The target is an Immunity protein 35 domain-containing protein from Cytophagales, or possibly one domain of it: MLTQEQAQVIALTFITNLAQQANRQYVILEDKIIEKPYAWVFPFNTREYAETGNIRAMVLGTGPIVVNRQTGAALMAPPMPIQQYLAQYEAALSPNPNLSEE

The starting binder is an antibody Fv, numbered sequentially along each chain: VH: QVQLVQSGAEVKKPGASVKVSCKASGYTFARHDTNWVRQAPGQGLEWMGWIDPSLRRINYAQKVQGRVTMTADTSTSTAYMDLRSLRSDDTAVYYCARLPEYPGKKKKKSIDVWGQGTTVTVSS VL: DIVMTQTPLSLSVTPGQPASISCKSSQSLLNYLDDTYLYWYLQKPGQPPQLLIYEVSNRFSGVPDRFSGSGSGTDFTLKISRVEAEDVGIYYCMQLNSDSPTFGQGTKVEIK

Modelled complex:
Amino acid sequence: MLTQEQAQVIALTFITNLAQQANRQYVILEDKIIEKPYAWVFPFNTREYAETGNIRAMVLGTGPIVVNRQTGAALMAPPMPIQQYLAQYEAALSPNPNLSEE
Amino acid sequence: QVQLVQSGAEVKKPGASVKVSCKASGYTFARHDTNWVRQAPGQGLEWMGWIDPSLRRINYAQKVQGRVTMTADTSTSTAYMDLRSLRSDDTAVYYCARLPEYPGKKKKKSIDVWGQGTTVTVSS
Amino acid sequence: DIVMTQTPLSLSVTPGQPASISCKSSQSLLNYLDDTYLYWYLQKPGQPPQLLIYEVSNRFSGVPDRFSGSGSGTDFTLKISRVEAEDVGIYYCMQLNSDSPTFGQGTKVEIK
């Protein structure tokens, strides 16, 4: 099972690649990191938003980086409420069809 | 210490223009948006628009789009709202405000600051 | 634009009694960071609006603990546990979830 520190390195690599492609500076929102039994969740946004609190600096259309605690597999969540997405993410981790019902 | 000070009351005729100023002190004016909100006599609050100097972004309320220009002078920490083609239903108190922002990782307190208001009266 | 609807629009309260104000938004205010930028203001007679509650339930600095906010999604409530004479004025909910902030119509609170 990955620690927060191990998962955060993976998430930082992910958002660094996104930042280079977007010509932006992204940072993990440290106060919003979520621990789940199945994943570490790293919301991120612009450095300006994180440093100043200026809501107008927030980039829309990006979701948090979700890192599977078992495998280290990482993805960027779709831009929807985090806990709502995490319910879908958790449901998809159950390979038994009888247990993966919504 | 943190404050917004507005220009004085104005009396205008229909068809004229008015320019209201809003001088900020006690914070880094350029890094935050300034909002304009008006209130007609006996009515509720109506947002008119905001300007963010550092992001070089402006957003106007649809109702006043085309008649309003918002500008900022970062060297004097002053925001301006210019409303043209005035009508009697533009009679209102006009406020400038810095609305609440995300507190951030350092648990900074939210900041909310309003100017004292500028009464604009439009009558023939 | 997100429409903010307050009820009641007017409230007459015996001093020391509780008051409750509802605010409903035309769409969910829960964003993709799980934040809700919903605020409550009080405008006392002859004054600019002043912030009471930020982000649904957090009291702004200097606001008495008799004020509380709650709610989620589209439904929000401001409660005053014991109304005092200094609480007279017009209460507004306001959202910053979109680039176009909007206010509710206001709820006038008077002492009976």

The site centres on target residues E48 to L60, flanked by L29, K32 and P79 to Q83. Target R56 sits among VH D33, W50 and L55 and VL D99, while CDR-L1 stretches from target K32 to P81. Every structure and outcome here is a computational prediction, untested by experiment.

What happens with VL L33M, at a CDR-L1 leucine that rests against target L29? The design is expected to be a much weaker binder than the start. No reliable binding mode emerges, perhaps because flexible, unbranched methionine fills this spot less snugly.

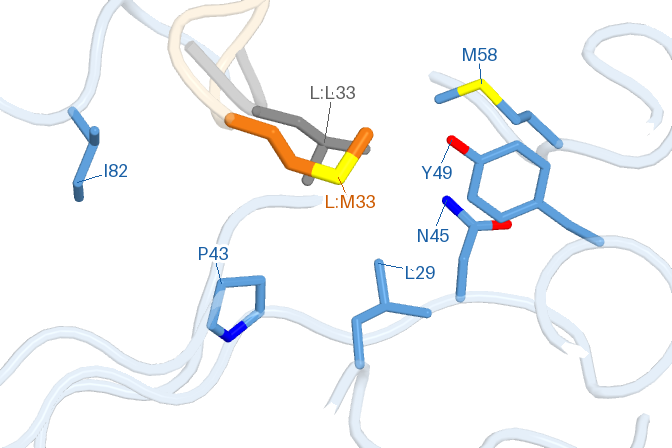
VL L33M near target L29, P43 and I82, with the old side chain gray, the new one orange and target residues blue. Throughout, dashed lines are the polar contacts of just the one model drawn; a bond that most other predictions lack is treated as absent in the text.

What if VL L33M comes with VL Y32R and Y37T? VL Y32 hydrogen-bonds to target N45 and the V59 backbone and lies against L60, T62, G63, P79 and M80, while VL Y37 hydrogen-bonds to target Y49 and touches I55. The combination is predicted to be strongly deleterious, with no dependable placement. L33M is already costly alone, so we learn little about the tyrosines.

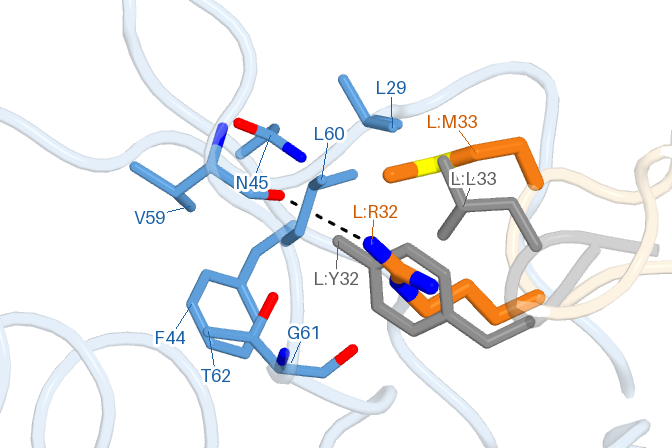
VL Y32R and L33M near target L29, N45, V59 and L60.

How does VL L33I fare at the same contact with target L29? It is predicted to be neutral, and the start remains the best design so far. Isoleucine keeps target L29 and reaches P43 and I82, although VH Y102 loses target D31 and K32. A branched hydrocarbon seems to be what fits.

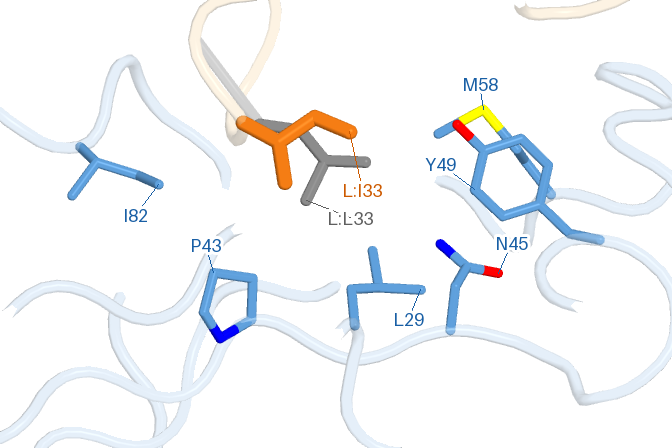
VL L33I near target L29, P43 and I82.

And VL L33E, which puts a charge where leucine meets target L29? This is predicted to destabilize the complex greatly. The antibody finds no settled position, plausibly because a carboxylate gives up water without compensation in hydrophobic surroundings.

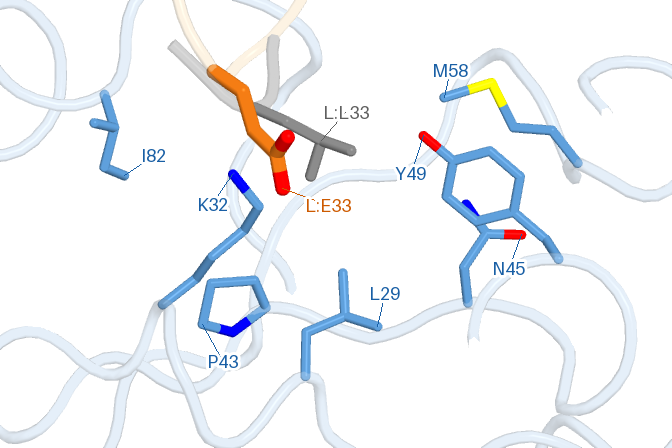
VL L33E near target L29, K32 and P43.

What about VH A30T with VL Y32S and L33D? VH A30 has no steady contact, VL Y32 lies along target V59 to G63, and VL L33 touches target L29. The design comes out far behind in the prediction, without a trustworthy structure. Another acid at VL 33 is a suspect, but the substitutions cannot be separated.

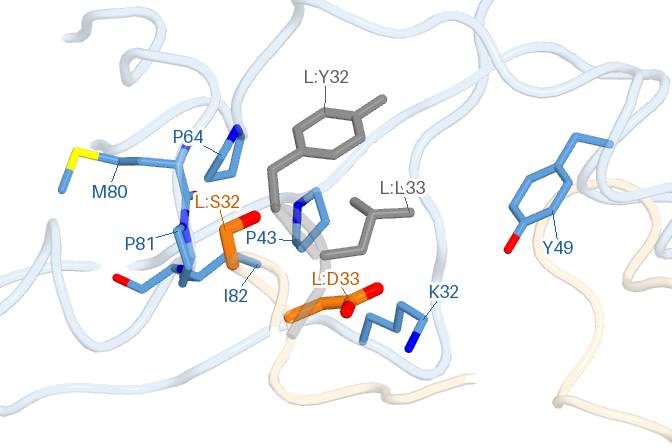
VL Y32S and L33D laid onto the earlier design's pose, near target K32, P43 and M80.

What does VH R31Y do in CDR-H1, where arginine forms a salt bridge with target E48 and a backbone hydrogen bond to N54? We expect a much weaker binder. Tyrosine only grazes target N54, and VL D34 loses its packing on target I82 and its bond to Q83. This acidic edge of the target probably needs a positive partner.

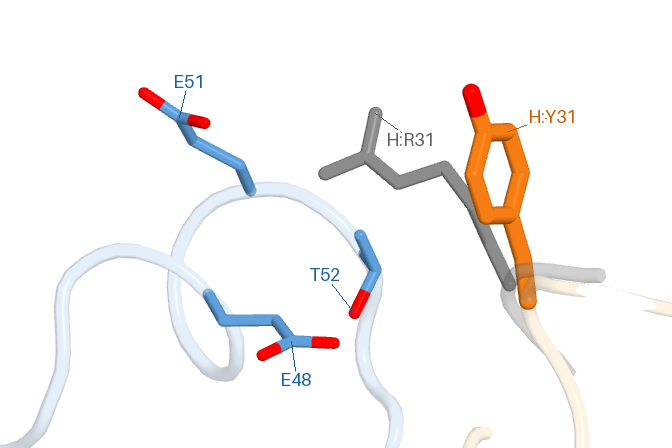
VH R31Y near target E48, E51 and T52.

Now, what of VH Y102H in CDR-H3? The tyrosine hydrogen-bonds to target D31, touches K32, Y49 and G53, and pairs its backbone with that of G53. The substitution is predicted to be beneficial and gives the best design so far. Histidine keeps target Y49 and G53 but releases D31 and K32. Meanwhile VL L33 gains a backbone hydrogen bond to target K32 and VL Y37 reaches target M58, so the smaller ring may let CDR-L1 settle better.

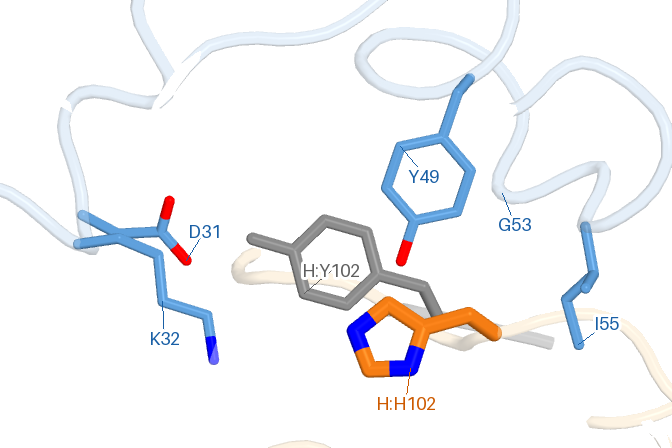
VH Y102H near target D31, K32, Y49 and G53.

With that histidine in place, how do VH D33E, VL D35S and VL L96F fare together? VH D33 lies against target R56, VL D35 forms a salt bridge with target K32, and VL L96 touches target I55 and bonds to R56 through the backbone. They are predicted to destabilize the complex severely, leaving its arrangement uncertain. Lost charge pairing or crowding near target I55 and R56 could each contribute.

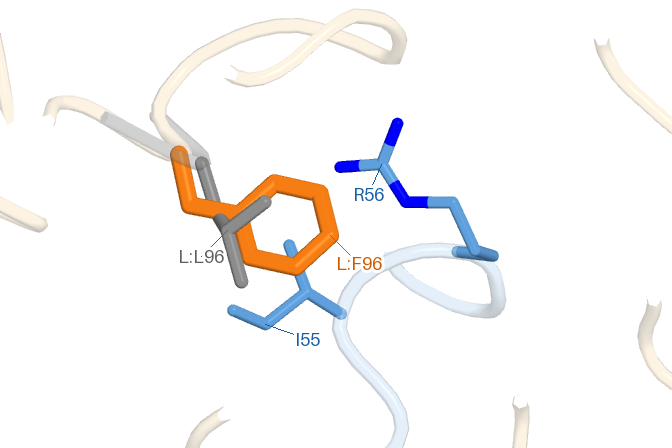
VL L96F near target I55 and R56.

What follows from VH S54E, VH E101I and VL Y32W? VH S54 brushes target E48 and VH E101 rests on target G53. VL Y32 now hydrogen-bonds to target F44 and N45 and touches T62, G63 and P79. This design falls far behind in the prediction, with no convincing fit. An acid beside target E48 and an oversized tryptophan are possible causes, neither tested alone.

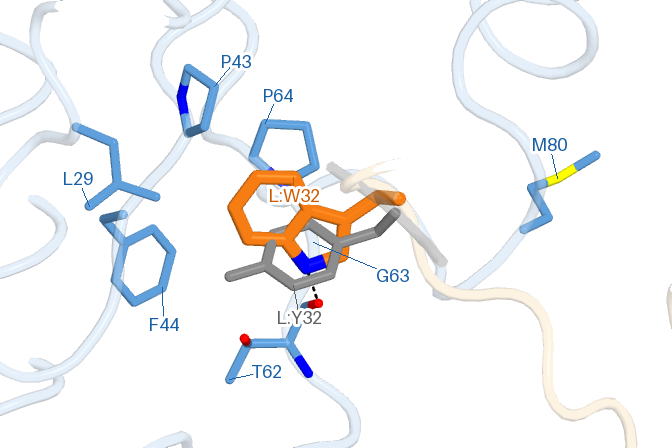
VL Y32W near target F44, T62, G63 and M80.

How about VH P100T with VL L96I and S98R? VH P100 skims target I55, VL L96 packs against it, and both CDR-L3 residues make backbone hydrogen bonds to target R56. The prediction is strongly deleterious, and the binding mode is unresolved. The new arginine may repel target R56, though the other substitutions could matter as much.

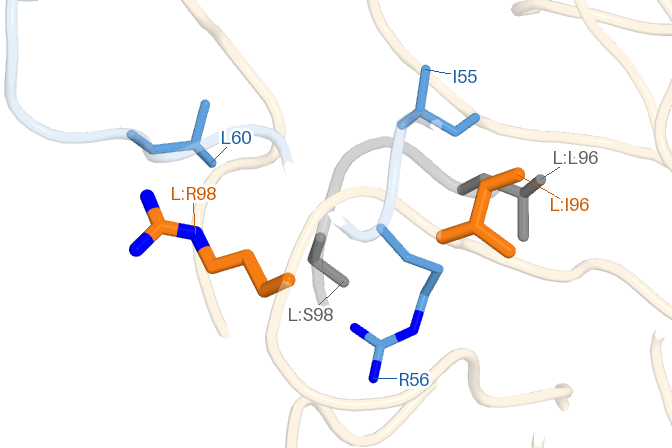
VL S98R and L96I near target I55, R56 and L60.

What does VL Y32I do by itself, replacing the tyrosine that bonds to target F44 and N45 and touches T62, G63 and P79? It is expected to be a much stronger binder and becomes the best design so far. Isoleucine gives up the hydrogen bonds and nestles against target M58, L60, P79 and M80, while VL L33 gains packing on target K32, Y49 and M58. This greasy patch apparently suits a compact hydrophobic side chain better than a ring with a polar tip.

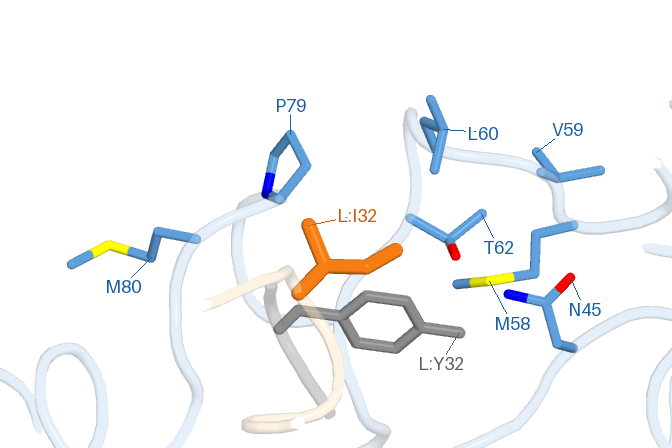
VL Y32I near target M58, L60, P79 and M80.

Keeping that isoleucine, what happens with VH D52V, at a CDR-H2 aspartate that hydrogen-bonds to target N54? It is predicted to be highly deleterious. Valine touches target R56 instead, and VH R31 gains salt bridges to target E48 and E51. However, VH L55, VH H102 and VL I32 lose target R56, G53 and M58, respectively. In this background, the losses seem to outweigh the gains.

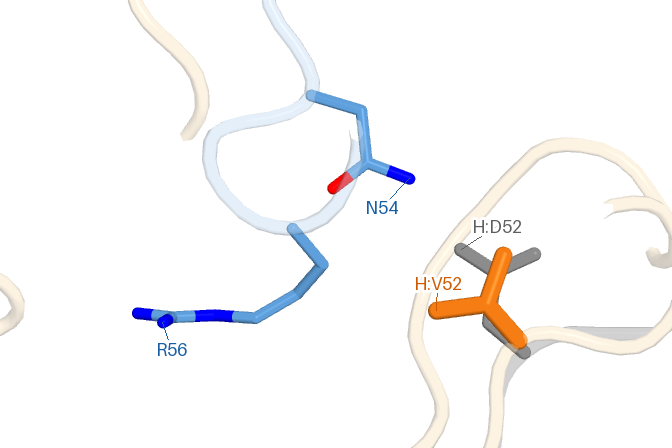
VH D52V near target N54 and R56.

And VH L55S, where leucine covers target R56 and A57? The complex is predicted to be greatly destabilized, with no clear docking position. Serine is probably too small and polar to cover that surface.

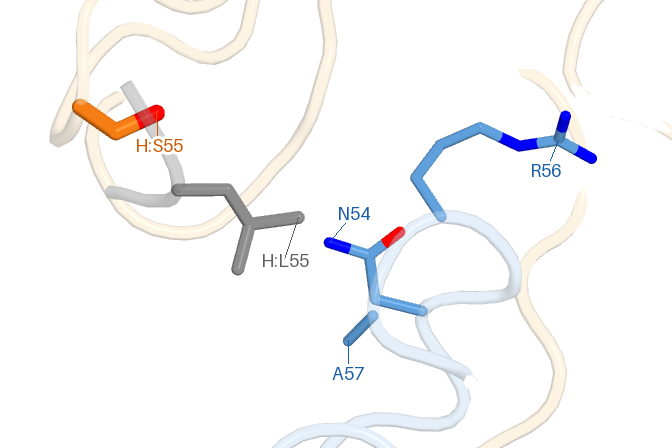
VH L55S laid onto the earlier design's pose, near target N54, R56 and A57.

What if VH D52V arrives with VH G104T and D112A? VH D52 bonds to target N54, VH G104 hardly reaches target D31, and VH D112 has no steady contact. The design comes out ahead in the prediction, and all three substitutions enter the best design so far. Valine again meets target R56, threonine lightly brushes target Y49 through G53, and alanine makes no steady contact. VH R31 pairs with target E48 and E51 and touches T52. The contacts resemble those of D52V alone and do not explain the reversal. G104T, D112A or both may reshape CDR-H3.

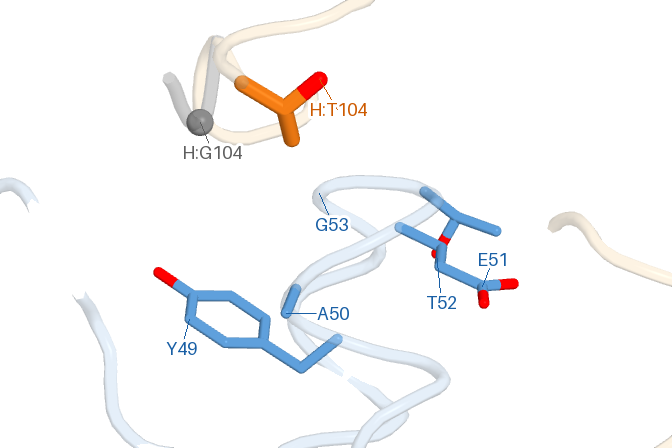
VH G104T near target Y49, A50, E51, T52 and G53.

From here, what does VL Y37M do, where tyrosine hydrogen-bonds to target Y49 and touches I55 and M58? It is predicted to be neutral and is not kept. Methionine retains only target I55, but VH H32 picks up target T52 and VL I32 regains target M58, which may compensate.

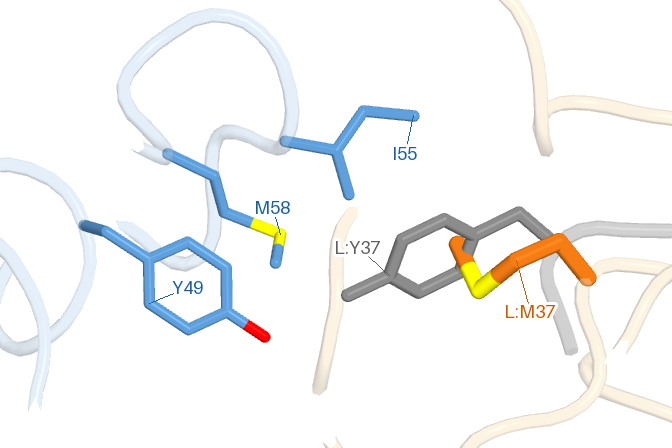
VL Y37M near target Y49, I55 and M58.

How does polar VL Y37Q compare with that tyrosine and its contacts to target Y49, I55 and M58? It comes out about level in the prediction, so tyrosine stays. Glutamine scarcely touches target I55, and the same gains appear at VH H32 and VL I32. The ring and its hydrogen bond thus seem dispensable here.

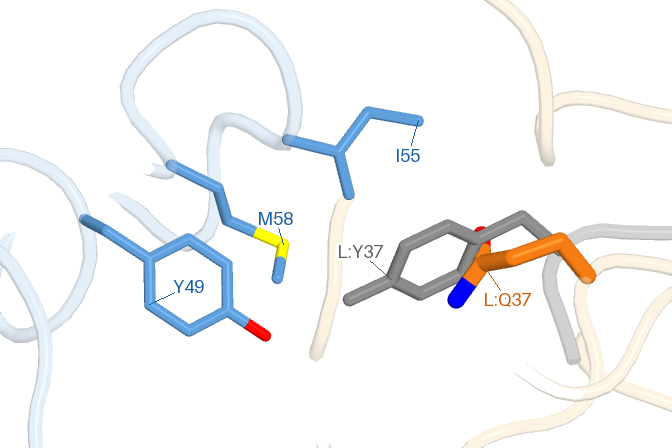
VL Y37Q near target Y49, I55 and M58.

What about VL D35N, at the aspartate that forms a salt bridge with target K32? A much weaker binder is expected. Asparagine still hydrogen-bonds to the lysine, but the charge pairing disappears and VL L33 stops packing against target K32. Since the shapes are so similar, the negative charge is probably what matters.

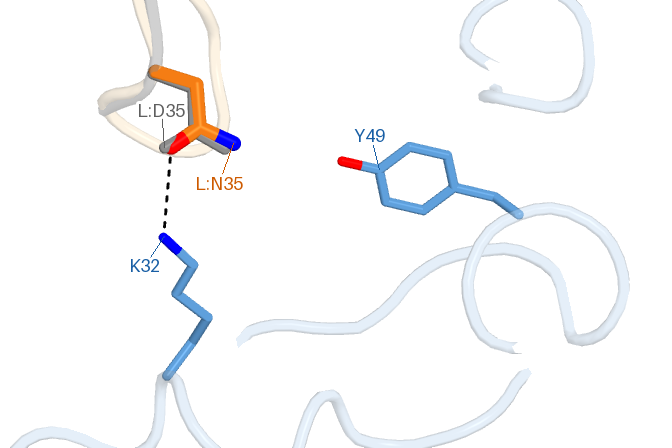
VL D35N near target K32 and Y49.

The best design overall carries VH D52V, Y102H, G104T and D112A with VL Y32I. It comes out far ahead of the start in the prediction, with a confidently modelled interface.

Its sequence is: VH: QVQLVQSGAEVKKPGASVKVSCKASGYTFARHDTNWVRQAPGQGLEWMGWIVPSLRRINYAQKVQGRVTMTADTSTSTAYMDLRSLRSDDTAVYYCARLPEHPTKKKKKSIAVWGQGTTVTVSS VL: DIVMTQTPLSLSVTPGQPASISCKSSQSLLNILDDTYLYWYLQKPGQPPQLLIYEVSNRFSGVPDRFSGSGSGTDFTLKISRVEAEDVGIYYCMQLNSDSPTFGQGTKVEIK

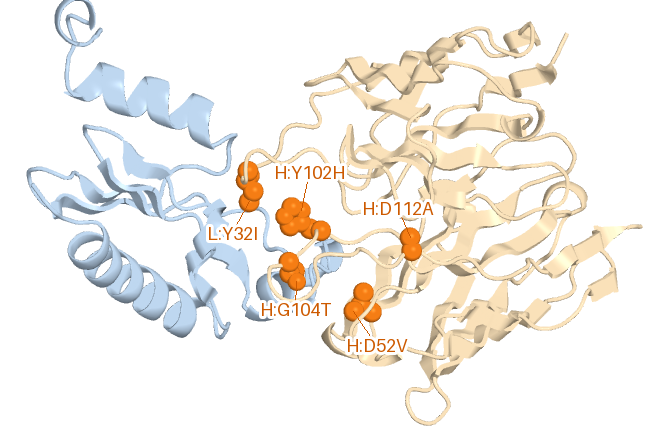
The whole final complex, with the target pale blue, the binder pale orange and side chains that differ from the start as orange spheres.

So what does this target want? The predictions favor branched hydrophobic side chains in CDR-L1: isoleucine at VL 32 against target L60, P79 and M80, and leucine or isoleucine at VL 33 against target L29. They favor complementary charges, with aspartate at VL 35 for target K32 and arginine at VH 31 for target E48 and E51. Histidine is preferred to tyrosine at VH 102, and leucine to serine at VH 55. Target R56 stays surrounded by VH W50, V52 and R57 and VL L96, S98 and D99, though most of these are never varied alone. VL 37 is tolerant. The predictions argue against methionine or an acid at VL 33, removing the charge at VL 35 or VH 31, and introducing VH D52V without its accompanying CDR-H3 substitutions.